Engineer: A phenylalanine sits in a loop at the binding site of our target, a DUF6957 domain-containing protein from Pseudomonadota. The target sequence is: MDLTRLAKLFGGQGTPIDGCSLSAKEAALSAQEKYAPRPYCLVSDWTILDLEVNSDELMALHTRGLEPVLVYAPCVVLDSRGRYQPGDWVRTSFQIGFESSGFFLTKNTVYVLLGRGNRQWITIDDLDALVGQ

The starting binder is this nanobody: EVQLVESGGGLVQPGGSLRLSCAASGFTSPPRVMGWFRQAPGQEREFVALIVLAGGRTDYEDSAKGRFTISRDNAKNTVYLQMNSLKPEDTGVYFCAASLFDTREVDAYIYWGQGTQVTVSS

The predicted pose of the binder on its target:
Amino acid sequence: MDLTRLAKLFGGQGTPIDGCSLSAKEAALSAQEKYAPRPYCLVSDWTILDLEVNSDELMALHTRGLEPVLVYAPCVVLDSRGRYQPGDWVRTSFQIGFESSGFFLTKNTVYVLLGRGNRQWITIDDLDALVGQ
Amino acid sequence: EVQLVESGGGLVQPGGSLRLSCAASGFTSPPRVMGWFRQAPGQEREFVALIVLAGGRTDYEDSAKGRFTISRDNAKNTVYLQMNSLKPEDTGVYFCAASLFDTREVDAYIYWGQGTQVTVSS
């Protein structure tokens, strides 16, 4: 990822939002209790990304039970399946649900959004540049 | 309305070859990638190959490397999967799919064809 582009994408544009206030240990237990056997991934410093899509793309997402919403997190705290090491970054797949307690659901994984983060719009081109680095 | 239509499946002996085609229509803007996924009976859809439409970068699952080649025509409306040295474990329904971004993740593919059966007899 180009650090200049990353800073430009996230520099001061997001709306602050609270996530999960539980400790990492309690968050992991809660995710396991509520969503097992689905894997869970605890993240910090996260940003919820609202993806700009056209009407055909939105229809395709909705047909699959998806919303044009993803999470980028530069800091994985814990991944239950070991797919990521602590300190790795992650970009999630599309949202299927979002609990007000900070649990961001995708088809494969529950992402627990620890502490505070941001929410902002992103274009497909900018998201692709972020992921493709 | 976006449509992805696969063709080219069939029955082939181990060691044989097949060429799958995916005709794409109805896109108002091109997707980032097109790919192929395979589903064996009782299994989940598994990534096989993708091609990034801008620039042509390709990616393959491990067992396909050296045997399969994903490509597209100059008109950019058809994607192919050339499958050589076919094995019984390659048997399954092959789906063409498209995604808004460069990924192997099945859940990120929002457009899907109906699939074409590939059977490698053992």
């Amino acid at each position: 990822m180009d650090l200049t582009r990353l800073a430009k994408l996230f520099g001061g544009q997001g709306t602050p939002i609270d996530g999960c206030s539980l400790s990492a240990k309690e968050a992991a237990l809660s995710a396991q209790e509520k969503y097992a056997p689905r894997p869970y991934c605890l993240v910090s410093d996260w940003t919820i990304l609202d993806l700009e899509v056209n009407s055909d793309e939105l229809m395709a997402l909705h047909t699959r039970g998806l919303e044009p919403v993803l999470v980028y997190a530069p800091c994985v705290v814990l991944d239950s399946r070991g797919r990521y090491q602590p300190g790795d970054w992650v970009r999630t797949s599309f949202q299927i649900g979002f609990e007000s307690s900070g649990f961001f659901l995708t088809k494969n994984t529950v992402y627990v959004l620890l502490g505070r983060g941001n929410r902002q719009w992103i274009t497909i081109d900018d998201l692709d540049a972020l992921v493709g680095q | 309305e976006v449509q992805l239509v696969e063709s080219g499946g069939g029955l082939v002996q181990p060691g044989g070859s097949l060429r799958l085609s995916c005709a794409a229509s109805g896109f108002t803007s091109p997707p980032r990638v097109m790919g192929w996924f395979r589903q064996a009976p009782g299994q989940e859809r598994e990534f096989v190959a993708l091609i990034v439409l801008a620039g042509g970068r390709t990616d393959y699952e491990d067992s396909a490397k050296g045997r399969f080649t994903i490509s597209r025509d100059n008109a950019k409306n058809t994607v192919y999967l050339q499958m050589n040295s076919l094995k019984p474990e390659d048997t399954g329904v092959y789906f063409c799919a498209a995604s808004l971004f460069d990924t192997r993740e099945v859940d990120a593919y929002i457009y899907w064809g109906q699939g074409t059966q590939v059977t490698v007899s053992s």

Analyst: Every structure and every change in binding here comes from computation, with nothing measured.

Engineer: The first candidate swaps two binder CDR3 residues, D102R and I110A. D102 makes a backbone hydrogen bond to target D128, and I110 rests against target A60, L61 and that phenylalanine, F94.

Analyst: Predicted affinity is far lower, and no reliable pose emerges. Alanine may leave the hydrophobic patch uncovered, though either swap could be responsible.

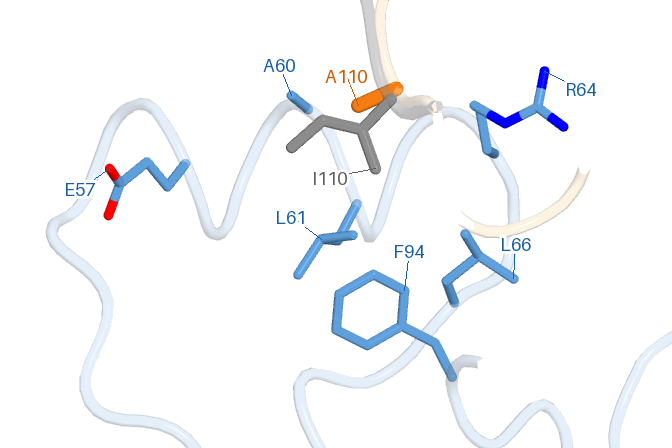
I110A near target A60, L61 and F94, with the old side chain gray, the new one orange and target residues blue. Throughout, dashed lines are the polar contacts of just the one model drawn; the text counts only contacts that most of the models share.

Engineer: What about R32H with Y109Q? R32, in CDR1, forms a salt bridge with target D128, while Y109 only grazes target R64.

Analyst: They are predicted to weaken binding greatly, leaving the binder's placement uncertain. Histidine is shorter and mostly neutral, so it probably cannot maintain the bridge.

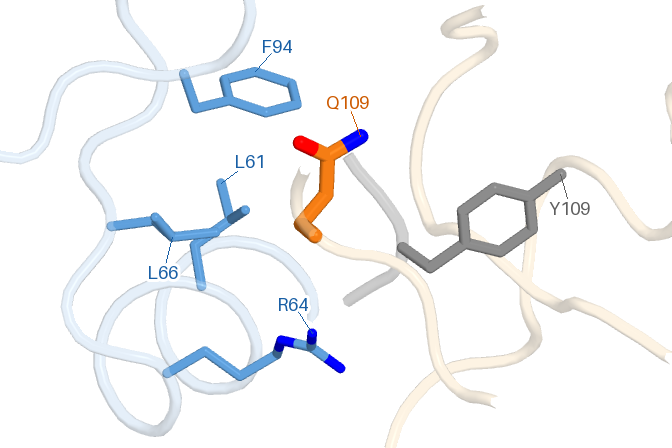
Y109Q beside target L61, R64 and F94.

Engineer: And R32M with Y109E, replacing the same two residues?

Analyst: Predicted affinity decreases sharply, again without a dependable pose. Methionine offers target D128 no charge, although the added glutamate may also contribute.

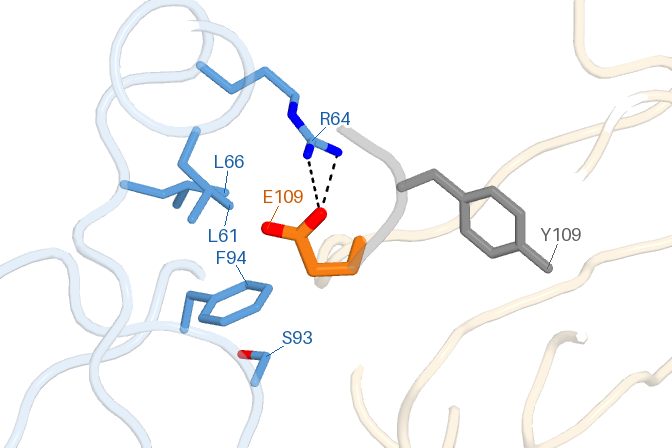
Y109E near target R64, S93 and F94.

Engineer: Next are R32K and E105D. Both old residues form salt bridges, R32 with target D128 and CDR3's E105 with target R91.

Analyst: Predicted affinity is higher, so this becomes the working design. K32 keeps its bridge, as suits a positive side chain, while the shorter D105 loses its own and merely brushes target S93 and N108. These contacts don't explain the gain.

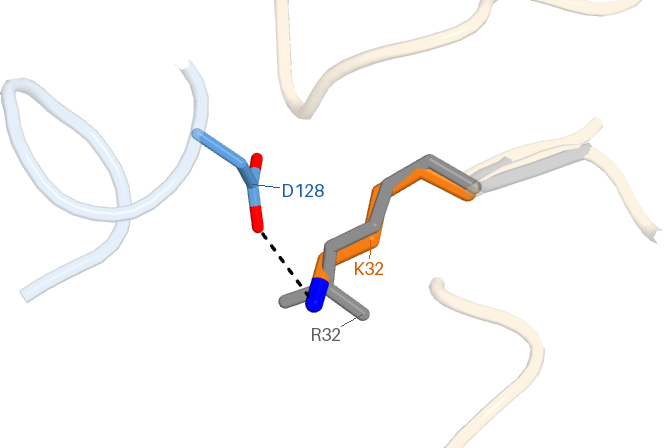
R32K beside target D128.

Engineer: From there, what about T28N and I110Q? T28, in CDR1, hydrogen-bonds to target D56, and I110 covers target A60, L61 and F94.

Analyst: This candidate is predicted to impair binding severely, and its pose is unresolved. A polar amide probably suits that patch poorly, but the effect of T28N can't be separated.

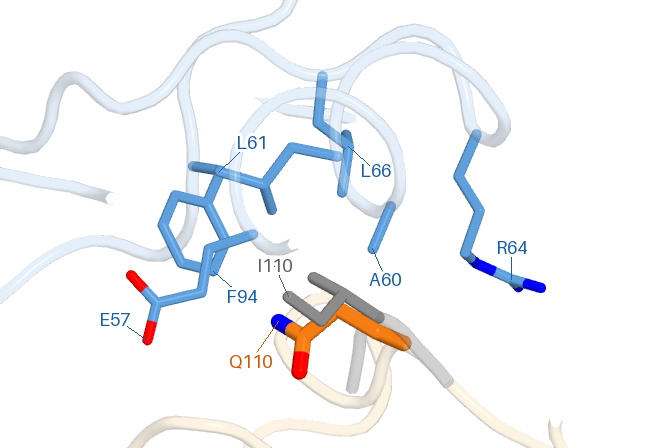
I110Q among target A60, L61 and F94.

Engineer: Take V106A and A108F, both in CDR3. V106 has no lasting target contact, and A108 just reaches target S93 and F94.

Analyst: Predicted affinity increases, and both swaps join the working design. F108 nestles against target L70, R91, S93, F94 and V131, plausibly filling space that alanine leaves empty. Binder D107 gains a salt bridge with target K107, while binder K32 and F101 lose some packing. The ring is a likely contributor, but isn't tested alone.

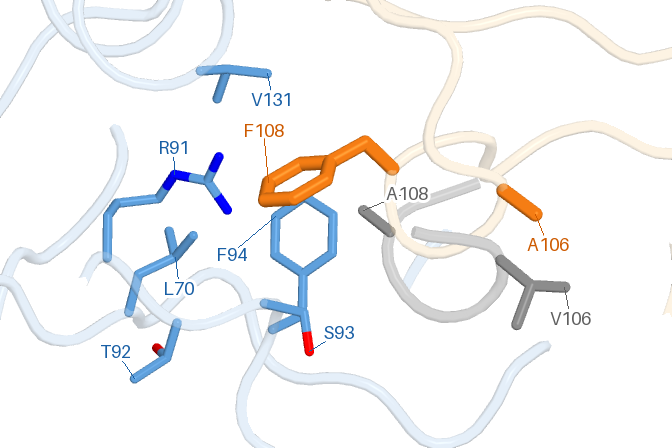
A108F and V106A with target L70, F94 and V131.

Engineer: How about Y109F and I110T? Y109 skims target R64, and I110 still lies on target A60, L61 and F94.

Analyst: Predicted affinity is lower. F109 keeps the same faint contact, but T110 holds only target L61, suggesting that threonine is too small or polar to cover the patch.

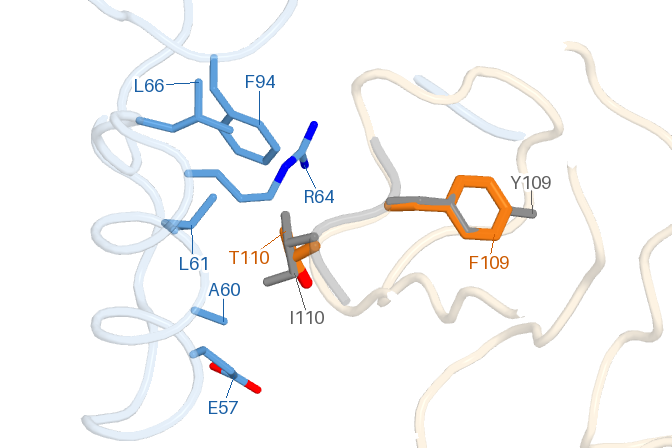
I110T and Y109F near target L61, R64 and F94.

Engineer: Then F108I and I110K? F108 meets target L70, F94 and V131, among others, and I110 shares F94.

Analyst: Together they are predicted to weaken binding drastically. No trustworthy pose results, but removing a ring and putting a charge on a nonpolar surface could both be costly.

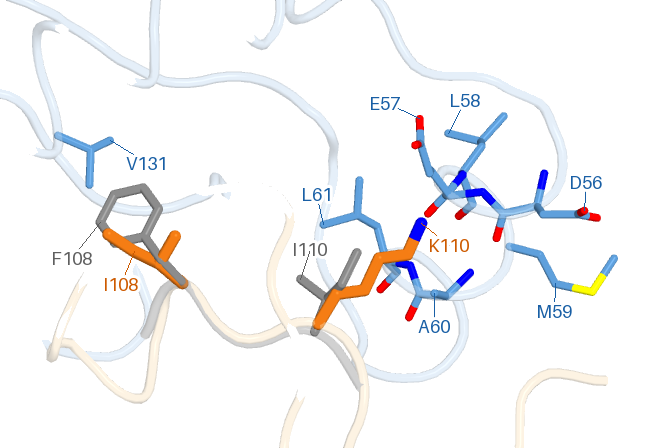
F108I and I110K, laid onto the earlier design's pose, with target E57, A60, L61 and V131.

Engineer: What of S29D with I110N? S29, in CDR1, lightly touches target N54 and E57, and I110 covers its usual patch.

Analyst: Predicted affinity decreases steeply. D29 finds no stable partner, N110 retains only target L61, and binder D107 loses its bridge to target K107. Lost hydrophobic cover is a likely cause, and aspartate may also be unwelcome near acidic target E57.

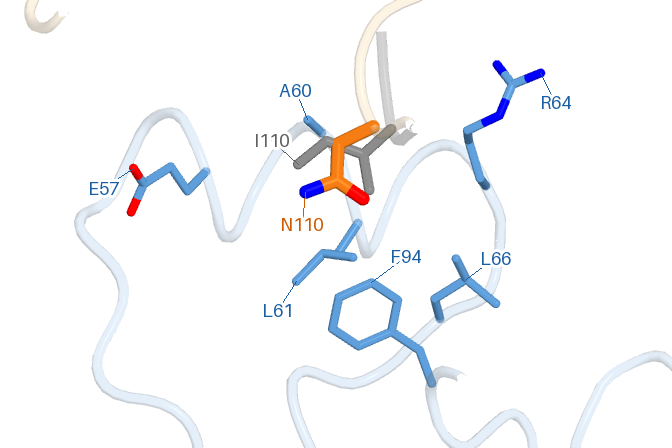
I110N beside target A60, L61 and F94.

Engineer: Consider G26S and F101I. G26, in CDR1, makes no persistent contact, while CDR3's F101 now leans on target I124, L127, D128 and V131.

Analyst: The pair is predicted to strengthen binding, and the working design takes both. S26 stays free, and I101 keeps those helix contacts except I124. Binder E1 now meets target M59, and binder K32 regains its packing against target D128. The smaller isoleucine may let the binder settle better, though neither swap is isolated.

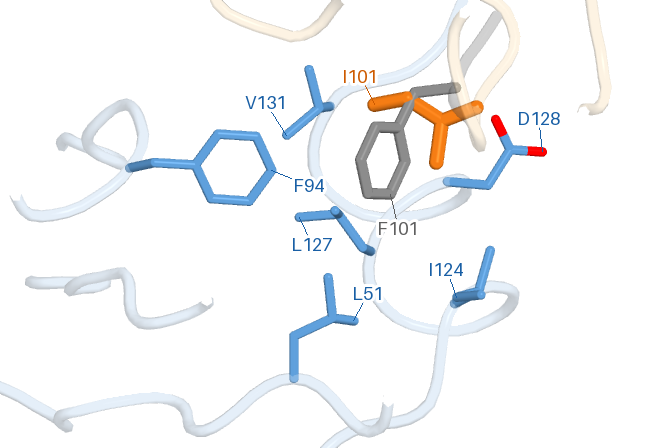
F101I with target I124, L127, D128 and V131.

Engineer: And I101R with Y111R? I101 sits on that helix, and Y111, in CDR3, touches target A60.

Analyst: Predicted affinity is much lower, with no credible pose to inspect. Both swaps put charge into largely nonpolar contacts, which may be why.

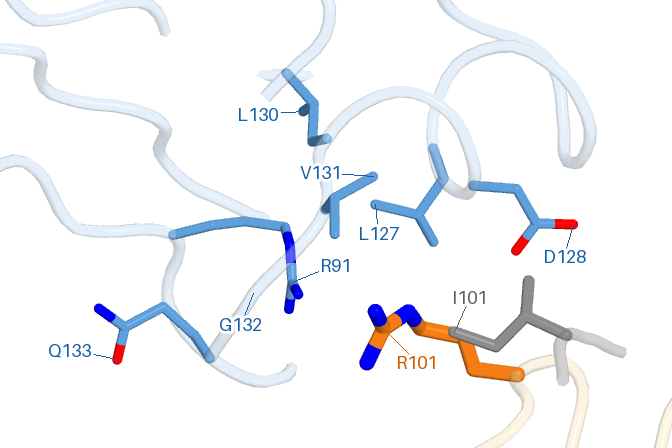
I101R near target L127, D128 and V131.

Engineer: What do L100I and Y111D do? L100, in CDR3, lies against target E57 and I124, and Y111 against target A60.

Analyst: They are predicted to impair binding greatly. The binder shifts, with I100 trading target I124 for L61 and D111 forming a salt bridge with target R64. Binder D105 gains one with target R91, but binder T28 loses its hydrogen bond, and E1 and K32 lose packing. The new contacts apparently can't repay the disruption.

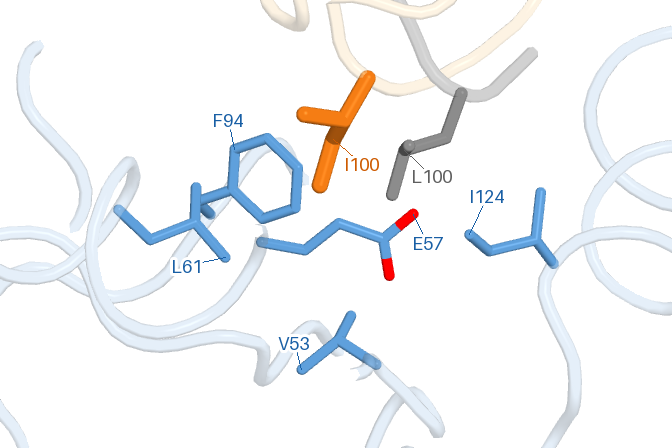
L100I among target E57, L61 and I124.

Engineer: Next come K32V and I101F. K32 pairs with target D128, and I101 contacts target L127, D128 and V131.

Analyst: Predicted affinity decreases. F101 reaches target I124 again, but V32 has no regular partner, and binder D102 loses its hydrogen bond to target D128. Leaving that aspartate without either polar contact probably hurts, and restoring the ring may too.

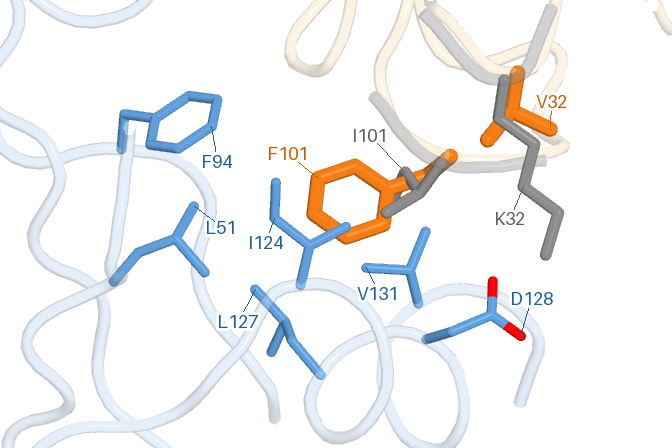
I101F and K32V with target I124, L127 and D128.

Engineer: How about S29T and Y111K? S29 grazes target N54 and E57, while Y111 rests on target A60.

Analyst: This pair is predicted to weaken binding. T29 gains a hydrogen bond to target N54 and K111 still meets target A60, so the contacts offer no clear explanation. Lysine may cover that alanine less well than a ring does.

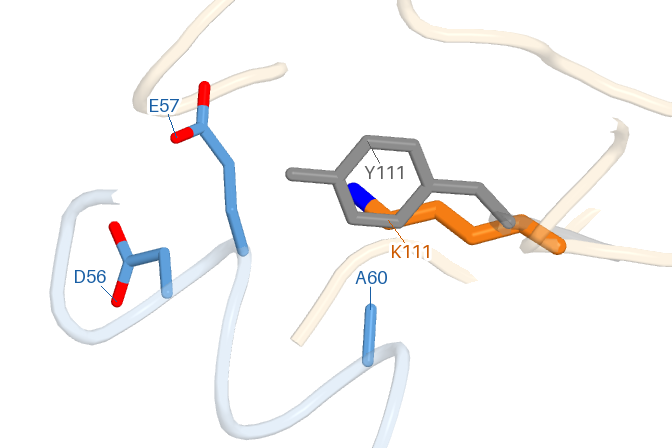
Y111K beside target D56, E57 and A60.

Engineer: And S29L with K32Y, replacing that same serine and the lysine bridging to target D128?

Analyst: Predicted affinity is lower. L29 remains at the fringe of target N54 and E57, while Y32 holds no consistent contact, which points toward the missing salt bridge.

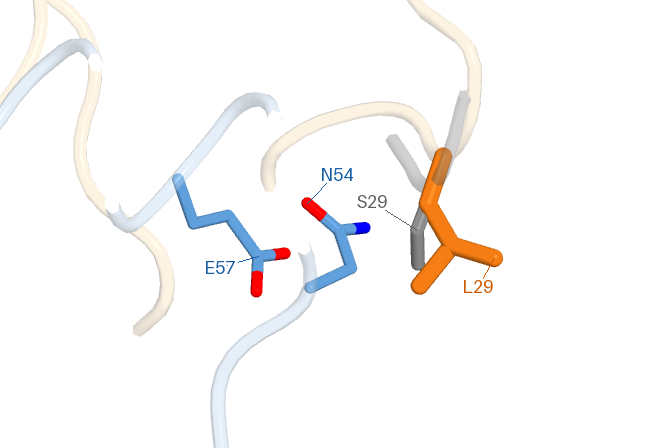
S29L near target N54 and E57.

Engineer: What about F108D and Y109Q? F108 sits against target L70, S93, F94 and V131, and Y109 brushes target R64.

Analyst: Predicted affinity is far lower. The binder repositions, with D108 hydrogen-bonding to target R64, S93, K107 and N108, and Q109 moving onto target S93 and F94. Those polar contacts seem a poor substitute for aromatic packing.

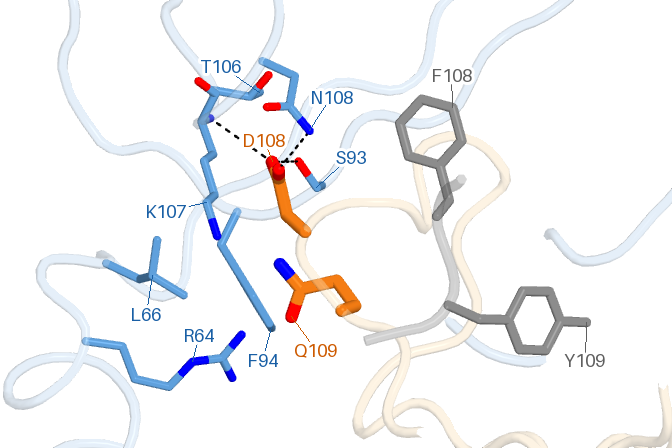
F108D and Y109Q, with the old binder laid onto the new pose, near target R64, S93, K107 and N108.

Engineer: Which design ranks best overall?

Analyst: The working design carrying G26S, R32K, F101I, E105D, V106A and A108F, whose predicted affinity is far higher than the start's. Its sequence is: EVQLVESGGGLVQPGGSLRLSCAASSFTSPPKVMGWFRQAPGQEREFVALIVLAGGRTDYEDSAKGRFTISRDNAKNTVYLQMNSLKPEDTGVYFCAASLIDTRDADFYIYWGQGTQVTVSS

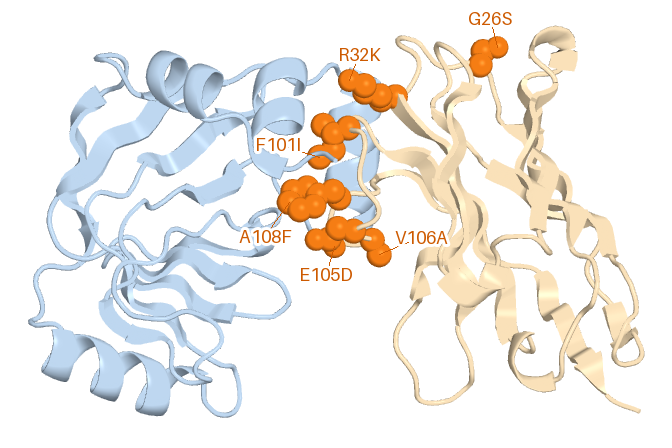
The whole final complex, target pale blue and binder pale orange, with side chains that differ from the start as orange spheres.

Engineer: So what does this target want from a binder?

Analyst: The predictions favor a hydrophobic CDR3 face: I110 over target A60, L61 and F94, a ring at 108 against target L70, F94 and V131, and I101 on the helix bearing target L127. Binder L100 and Y111 extend that face to target I124 and A60.

Around it, they favor a positive side chain at binder position 32 and the backbone of binder D102 engaging target D128. Binder D107 pairs with target K107, and binder T28 with target D56.

Because the swaps come in pairs, each positional preference is an inference. The pattern argues against small or polar residues at binder position 110, charges at 101, 108 or 111, and a neutral residue at 32.